# Side-chain edits in a minibinder against a PTS EIIB domain

A protein surface that mixes hydrophobic and charged side chains poses a twofold problem: a binder has to cover the nonpolar groups while compensating any polar groups that it separates from water. The target here, a PTS EIIB type-1 domain-containing protein from Pasteurellaceae, presents such a surface, built mainly from strands and loops.

Target sequence: MFGLFKKTTKTESNETLPIDPADLLKALGGEGNIEQISSCITRLRAKLKDLSKVDSEALKTLGAAEVVNVSSGVQAIFGPLSADYAQALNKLLTKE

Starting design, a helical minibinder of 63 residues: PSEEVLAERRIIINYAREQKSPIHRRAERILRSMSDEEFERLYNKHMHLMLEAFIMEVLRYGQ

In silico complex, binder last:
């Protein structure tokens, strides 16, 4: 019985996030500025319409260790919580 | 290696230390023993993974 590398259930969904997802949304230029939100190991990845609306200082204040500018958006290094933040943002973006 | 990769190494090492499990502590030791260049190669090879899956790859690397 294994599944070690696929099971992260006890660390991912049990914590209240330290950041209000609405503050992340604002720092990324608002919900209308966001084309796609995803994550990987330690990065929140945001594909954005207008990079000039990104408040990189706010992202760092919210806890990003670095903010990496890419041609279609930004990647904010939030560490282990990046996937949780991406999930929370996507929930807000799909909310009616 | 790039500044963002070095920051991510520190973050992952700290994460592994904080989990307080034998598997994560072993991963921490392996991560600490890697050069920055070794870490960058392993990271870039597996950067699509979720964090815990990456930890499993670190354990495999140190076998």
């Amino acid at each position: 019985m294994f599944g070690l590398f696929k099971k992260t259930t006890k660390t991912e969904s049990n914590e209240t996030l330290p950041i209000d997802p609405a503050d992340l949304l604002k720092a990324l230029g608002g919900e209308g500025n966001i084309e796609q939100i995803s994550s990987c190991i330690t990065r929140l990845r945001a594909k954005l319409k207008d990079l000039s609306k990104v408040d990189s200082e706010a992202l760092k204040t919210l806890g990003a260790a670095e903010v990496v500018n890419v041609s279609s958006g930004v990647q904010a290094i939030f560490g282990p919580l990046s996937a949780d933040y991406a999930q929370a943002l996507n929930k807000l973006l799909t909310k009616e | 290696p790039s500044e963002e990769v070095l920051a991510e190494r520190r973050i992952i090492i700290n994460y592994a230390r904080e989990q307080k499990s034998p598997i994560h502590r072993r991963a921490e030791r392996i991560l600490r023993s890697m050069s920055d260049e070794e870490f960058e190669r392993l990271y870039n090879k597996h950067m699509h993974l979720m964090l815990e899956a990456f930890i499993m790859e670190v354990l495999r690397y140190g076998q």

All structures and binding outcomes described here are computed by a predictive model, not measured. Each candidate carries one edit and is compared with the working design, the best sequence up to that point.

## p.Glu52Trp

Replacing Glu52 in the binder's fourth helix with tryptophan is predicted to diminish binding. A carboxylate gives way to a large aromatic ring, but neither sequence can be placed reliably on the target, so contacts cannot explain the decline. The starting design is retained.

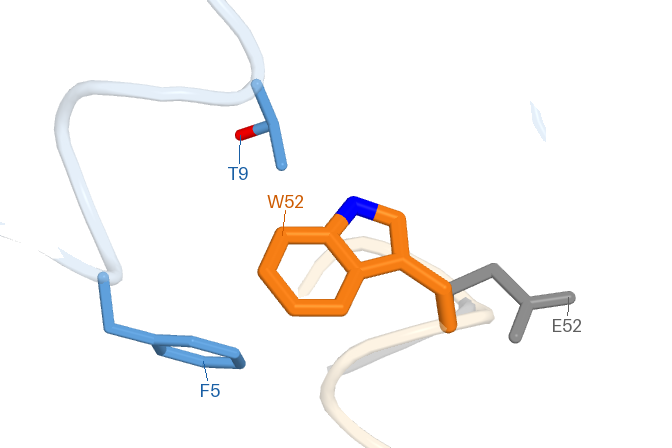
The p.Glu52Trp site near target Phe5 and Thr9, with the old binder overlaid on the new pose, the old side chain gray, the new one orange and target residues blue. Dashes in these pictures mark polar contacts in a single prediction; only those that persist from model to model count as bonds in the text.

## p.Glu4Leu

With leucine in place of Glu4 in the binder's first helix, predicted affinity is about the same. Exchanging the charge for a hydrophobic side chain leaves the binding mode uncertain, and the edit is dropped.

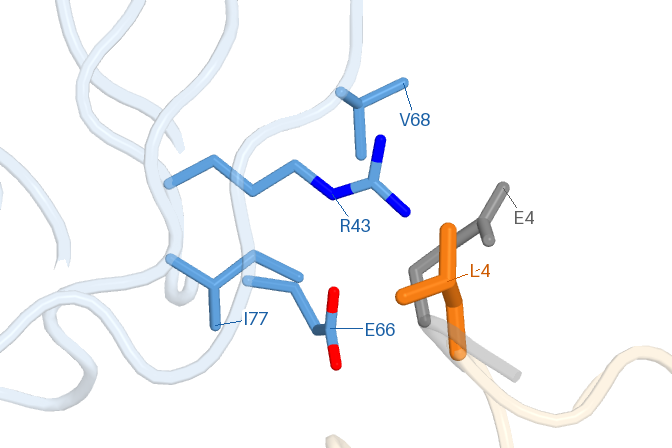
The p.Glu4Leu edit with target Arg43, Glu66, Val68 and Ile77.

## p.Glu4Val

The candidate with valine at binder position 4 ranks higher. A defined pose emerges, in which Val4 rests against target Glu66, Val68 and Ile77, all in strands. Removing an acid near Glu66 may help, but leucine does that too without benefit, which suggests that valine's compact, branched shape matters. Val4 enters the working design.

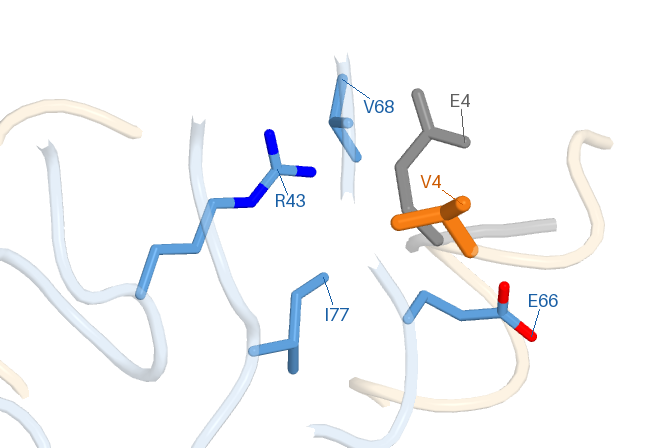
The p.Glu4Val edit with target Arg43, Glu66, Val68 and Ile77.

## p.Glu8Lys

Changing binder Glu8, in the first helix, to lysine is predicted to diminish binding sharply. The glutamate hydrogen-bonds to target Thr42, forms a salt bridge with Arg43 and lies against Arg43 and Ile77. With lysine, no reliable pose remains, plausibly because a positive charge now faces the arginine. Glu8 stays.

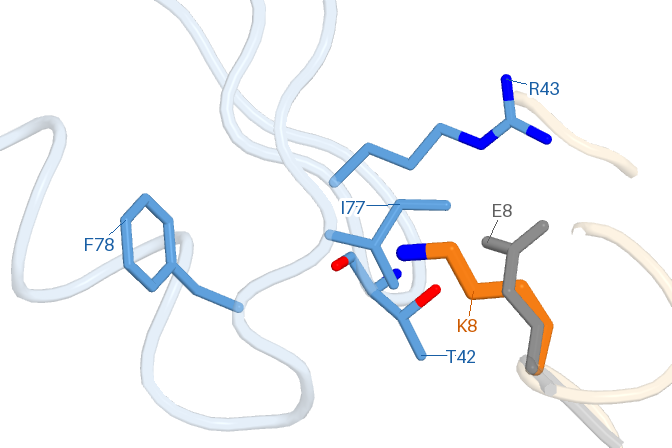
The p.Glu8Lys variant overlaid on the earlier pose, with target Thr42, Arg43, Ile77 and Phe78.

## p.Ile12Asn

Predicted affinity is far lower when asparagine replaces Ile12, a turn further along the same binder helix. Isoleucine nestles against the target loop residues Ile41 and Thr42, whereas the candidate has no dependable placement. A short polar amide is probably a poor substitute in this largely nonpolar contact, and it is rejected.

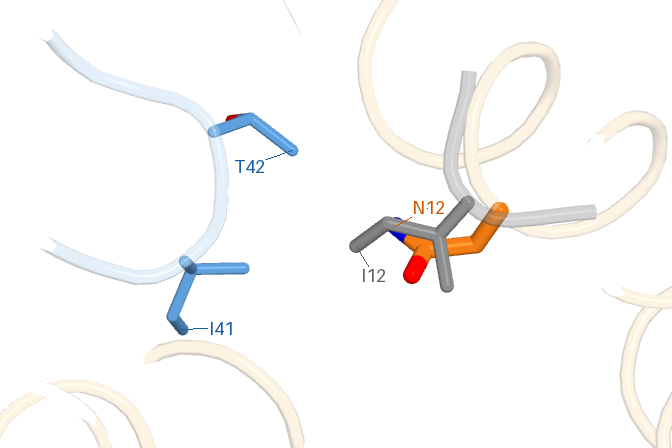
The p.Ile12Asn variant overlaid on the earlier pose, with target Ile41 and Thr42.

## p.His46Asp

Aspartate in place of His46, in the binder's third helix, ranks lower. Both residues only graze target Ile41, so the contacts do not account for the difference. The working design keeps histidine.

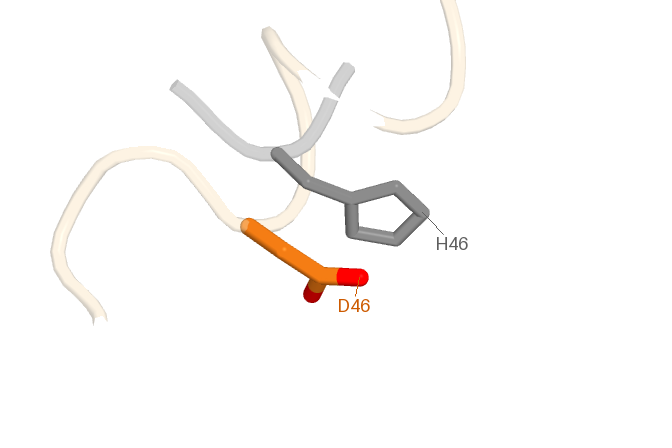
The p.His46Asp edit, with no target residue near enough to draw.

## p.Ile12Gln

Glutamine at binder position 12 is predicted to diminish binding greatly. The pose that brings Ile12 against target Ile41 and Thr42 is no longer well defined. Glutamine is longer than asparagine yet also fares badly, suggesting that extra reach cannot compensate for polarity. Ile12 is retained.

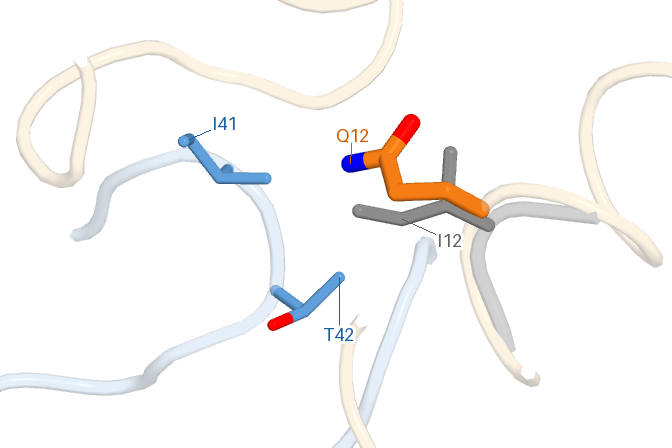
The p.Ile12Gln variant overlaid on the earlier pose, with target Ile41 and Thr42.

## p.Met47Leu

Substituting leucine for Met47, in the loop between the binder's third and fourth helices, leaves predicted affinity essentially unchanged. Methionine brushes target Cys40, Ile41, Arg43 and Arg45, and leucine keeps these faint contacts except that with Arg43. Nearby, binder Tyr43 switches its hydrogen bond from target Arg43 to Thr42. The exchange appears roughly even, and the edit is not carried forward.

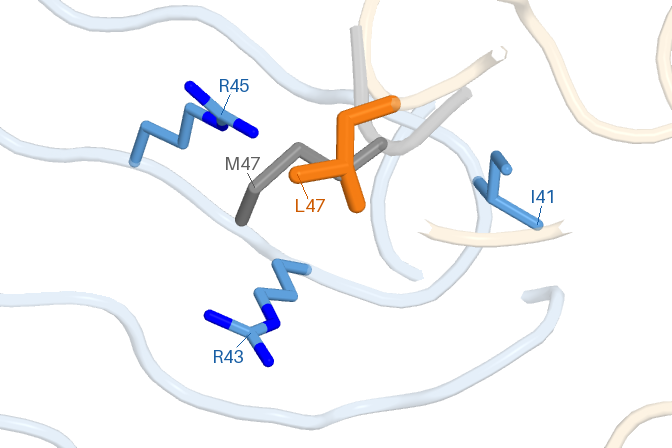
The p.Met47Leu edit with target Ile41, Arg43 and Arg45.

## p.Leu51Arg

The candidate with arginine for Leu51, in the binder's fourth helix, ranks far lower. Leucine sits against Ile41 and Pro80, nonpolar residues from separate target loops. With arginine the binding mode becomes uncertain, probably because a long, charged side chain is costly to bury there. Leu51 remains.

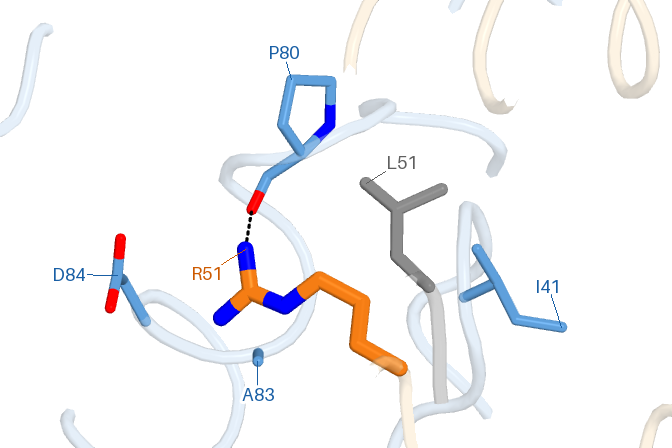
The p.Leu51Arg edit with target Ile41, Pro80, Ala83 and Asp84.

## p.Met47Glu

Changing binder Met47 to glutamate is predicted to boost binding greatly. Methionine's glancing contacts give way to a backbone hydrogen bond with target Arg45. A negative charge may also suit the neighborhood of target Arg43 and Arg45, which would explain why neutral leucine brings no gain, although no salt bridge is seen. Glu47 joins Val4 in the working design.

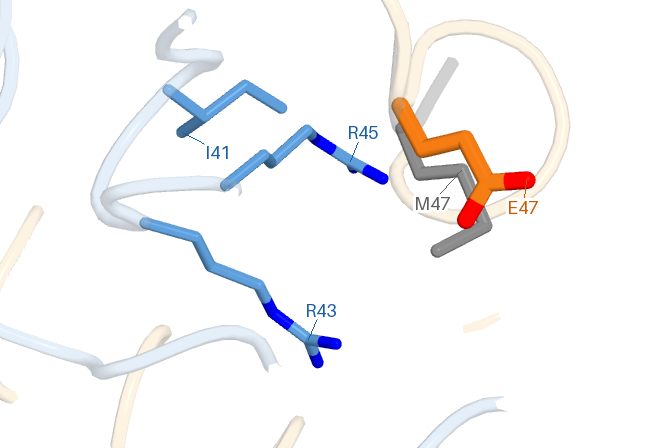
The p.Met47Glu edit with target Ile41, Arg43 and Arg45.

## p.Val4Glu

When binder Val4 reverts to glutamate, predicted affinity is much lower. Glu4 still lies against target Val68 and Ile77 but lacks valine's contact with Glu66, and binder Glu47 loses its backbone hydrogen bond to target Arg45. Repulsion between the acids, or the longer side chain's poorer fit, may shift the binder enough to disturb that loop. Val4 is kept.

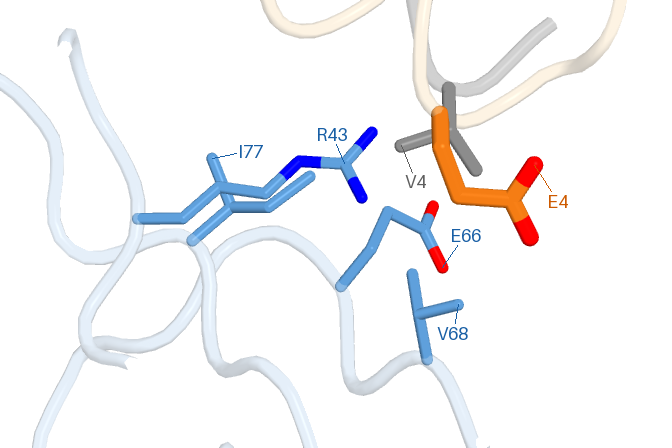
The p.Val4Glu edit with target Arg43, Glu66, Val68 and Ile77.

## p.Leu49Tyr

Tyrosine in place of the binder loop residue Leu49 ranks about the same. Either residue hydrogen-bonds to target Ile41, main chain to main chain. That bond uses no side-chain atoms, which likely explains why the larger ring is tolerated. The working design retains leucine.

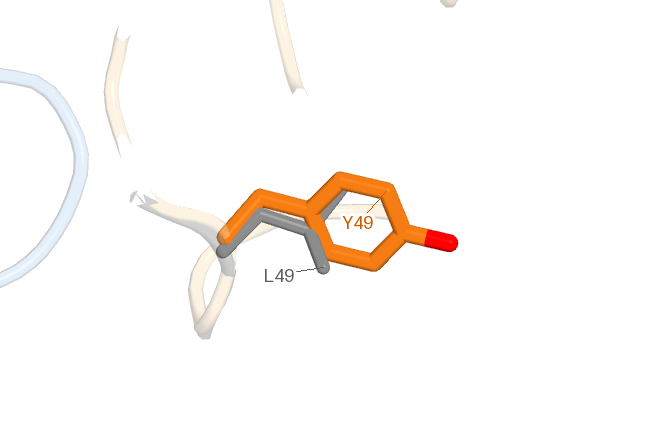
The p.Leu49Tyr edit, with no target residue near enough to draw.

## p.Ala7His

Predicted affinity is higher with histidine replacing Ala7 in the binder's first helix. Alanine makes no consistent contact with the target, whereas histidine reaches target Ala65 and Glu66 and hydrogen-bonds to the latter. The imidazole ring seems to extend the interface while giving the acidic residue a polar partner. His7 is carried forward with Val4 and Glu47.

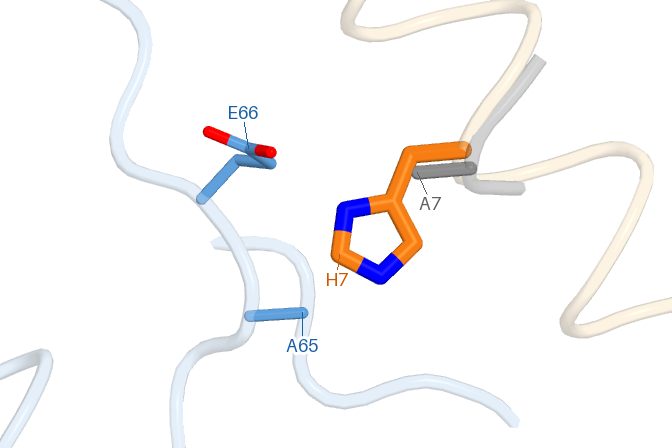
The p.Ala7His edit with target Ala65 and Glu66.

## p.Glu8Asn

Exchanging binder Glu8 for asparagine is predicted to diminish binding severely. The candidate has no trustworthy pose, in contrast to the working design with its hydrogen bond to target Thr42 and salt bridge to Arg43. Asparagine can form hydrogen bonds but is shorter and neutral. Taken with the lysine result, this suggests a need for negative charge, perhaps also for glutamate's reach. The edit is discarded.

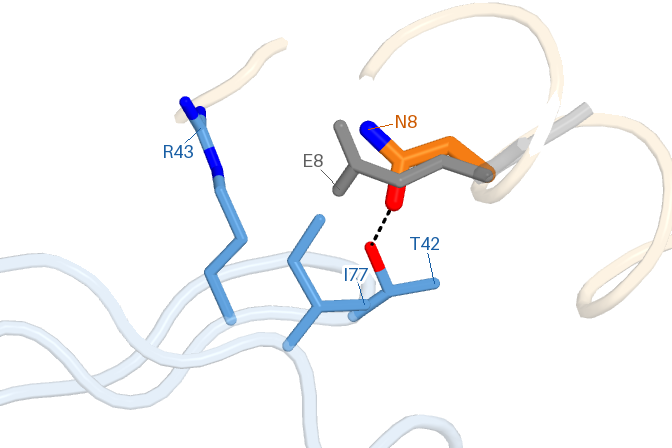
The p.Glu8Asn edit with target Thr42, Arg43 and Ile77.

## p.Ile12Trp

With tryptophan at binder position 12, the candidate ranks far lower. Isoleucine's fit against target Ile41 and Thr42 gives way to an uncertain placement. Tryptophan is largely hydrophobic but much bulkier, so this result and those of the amides imply that size matters as well as nonpolar character. Ile12 stays.

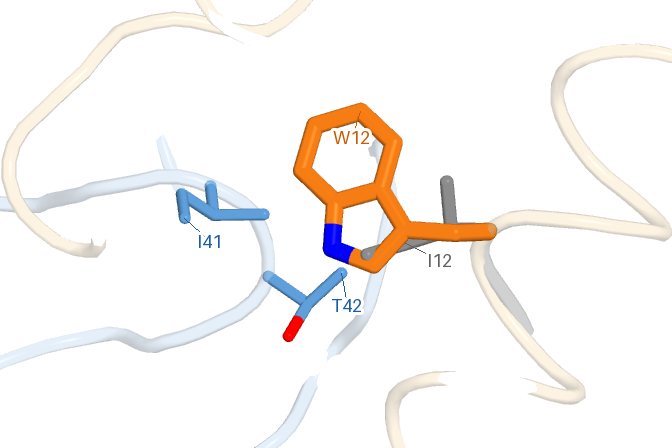
The p.Ile12Trp variant overlaid on the earlier pose, with target Ile41 and Thr42.

## p.Tyr43Asn

Predicted affinity is much lower after Tyr43, in the binder's third helix, becomes asparagine. Tyrosine leans on target Ile41 and hydrogen-bonds to target Arg43. Asparagine scarcely reaches Ile41 and loses that bond, while binder Glu8 also loses its packing against Arg43. The tyrosine may therefore both cover nonpolar surface and help position the arginine. It is retained.

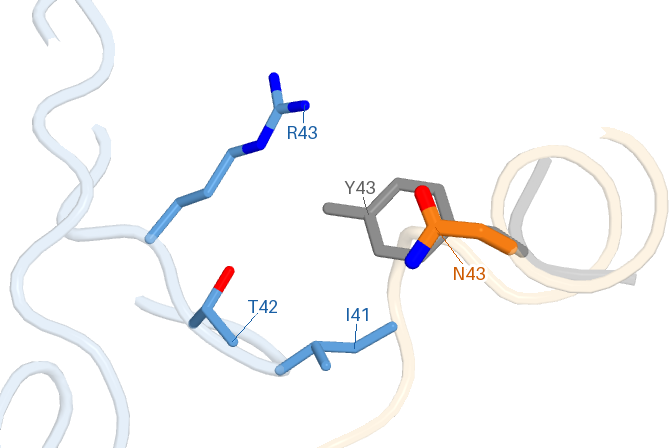
The p.Tyr43Asn edit with target Ile41, Thr42 and Arg43.

## The resulting design and the target's preferences

The best design overall combines p.Glu4Val, p.Ala7His and p.Met47Glu. It ranks far higher than the starting design, and its interface is predicted with confidence.

Final sequence: PSEVVLHERRIIINYAREQKSPIHRRAERILRSMSDEEFERLYNKHEHLMLEAFIMEVLRYGQ

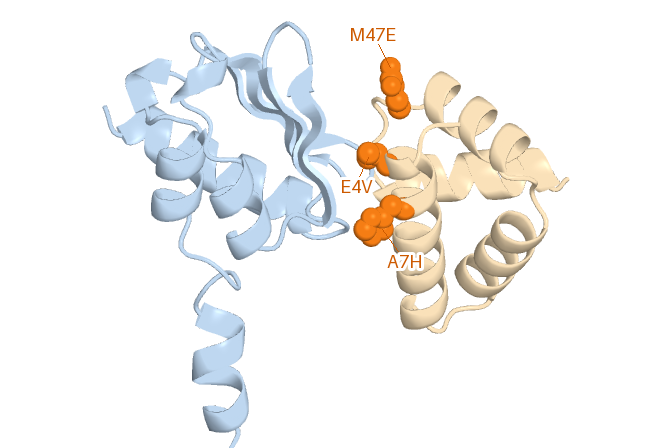
The whole final complex, with the target pale blue, the binder pale orange and side chains that differ from the start as orange spheres.

The predictions favor a binder that surrounds target Ile41 with nonpolar surface, supplied here by binder Ile12, Tyr43, Leu51 and Phe54, while Leu51 and Tyr15 cover target Pro80. Medium-sized aliphatic side chains are preferred at binder positions 12 and 51, and a ring able to hydrogen-bond at 43. The roles of Tyr15 and Phe54 rest on modelled contacts alone.

Beside this patch, the predictions favor glutamate at binder positions 8 and 47, near target Arg43 and Arg45 respectively. Around target Glu66, they favor a compact valine at binder position 4 and a hydrogen-bonding histidine at 7. Binder position 49 contributes through its backbone and accepts either leucine or tyrosine.

By the same predictions, the choices to avoid in the binder are glutamate at 4, loss or reversal of the charge at 8, amides or a bulky ring at 12, a short amide at 43, aspartate at 46 and arginine at 51.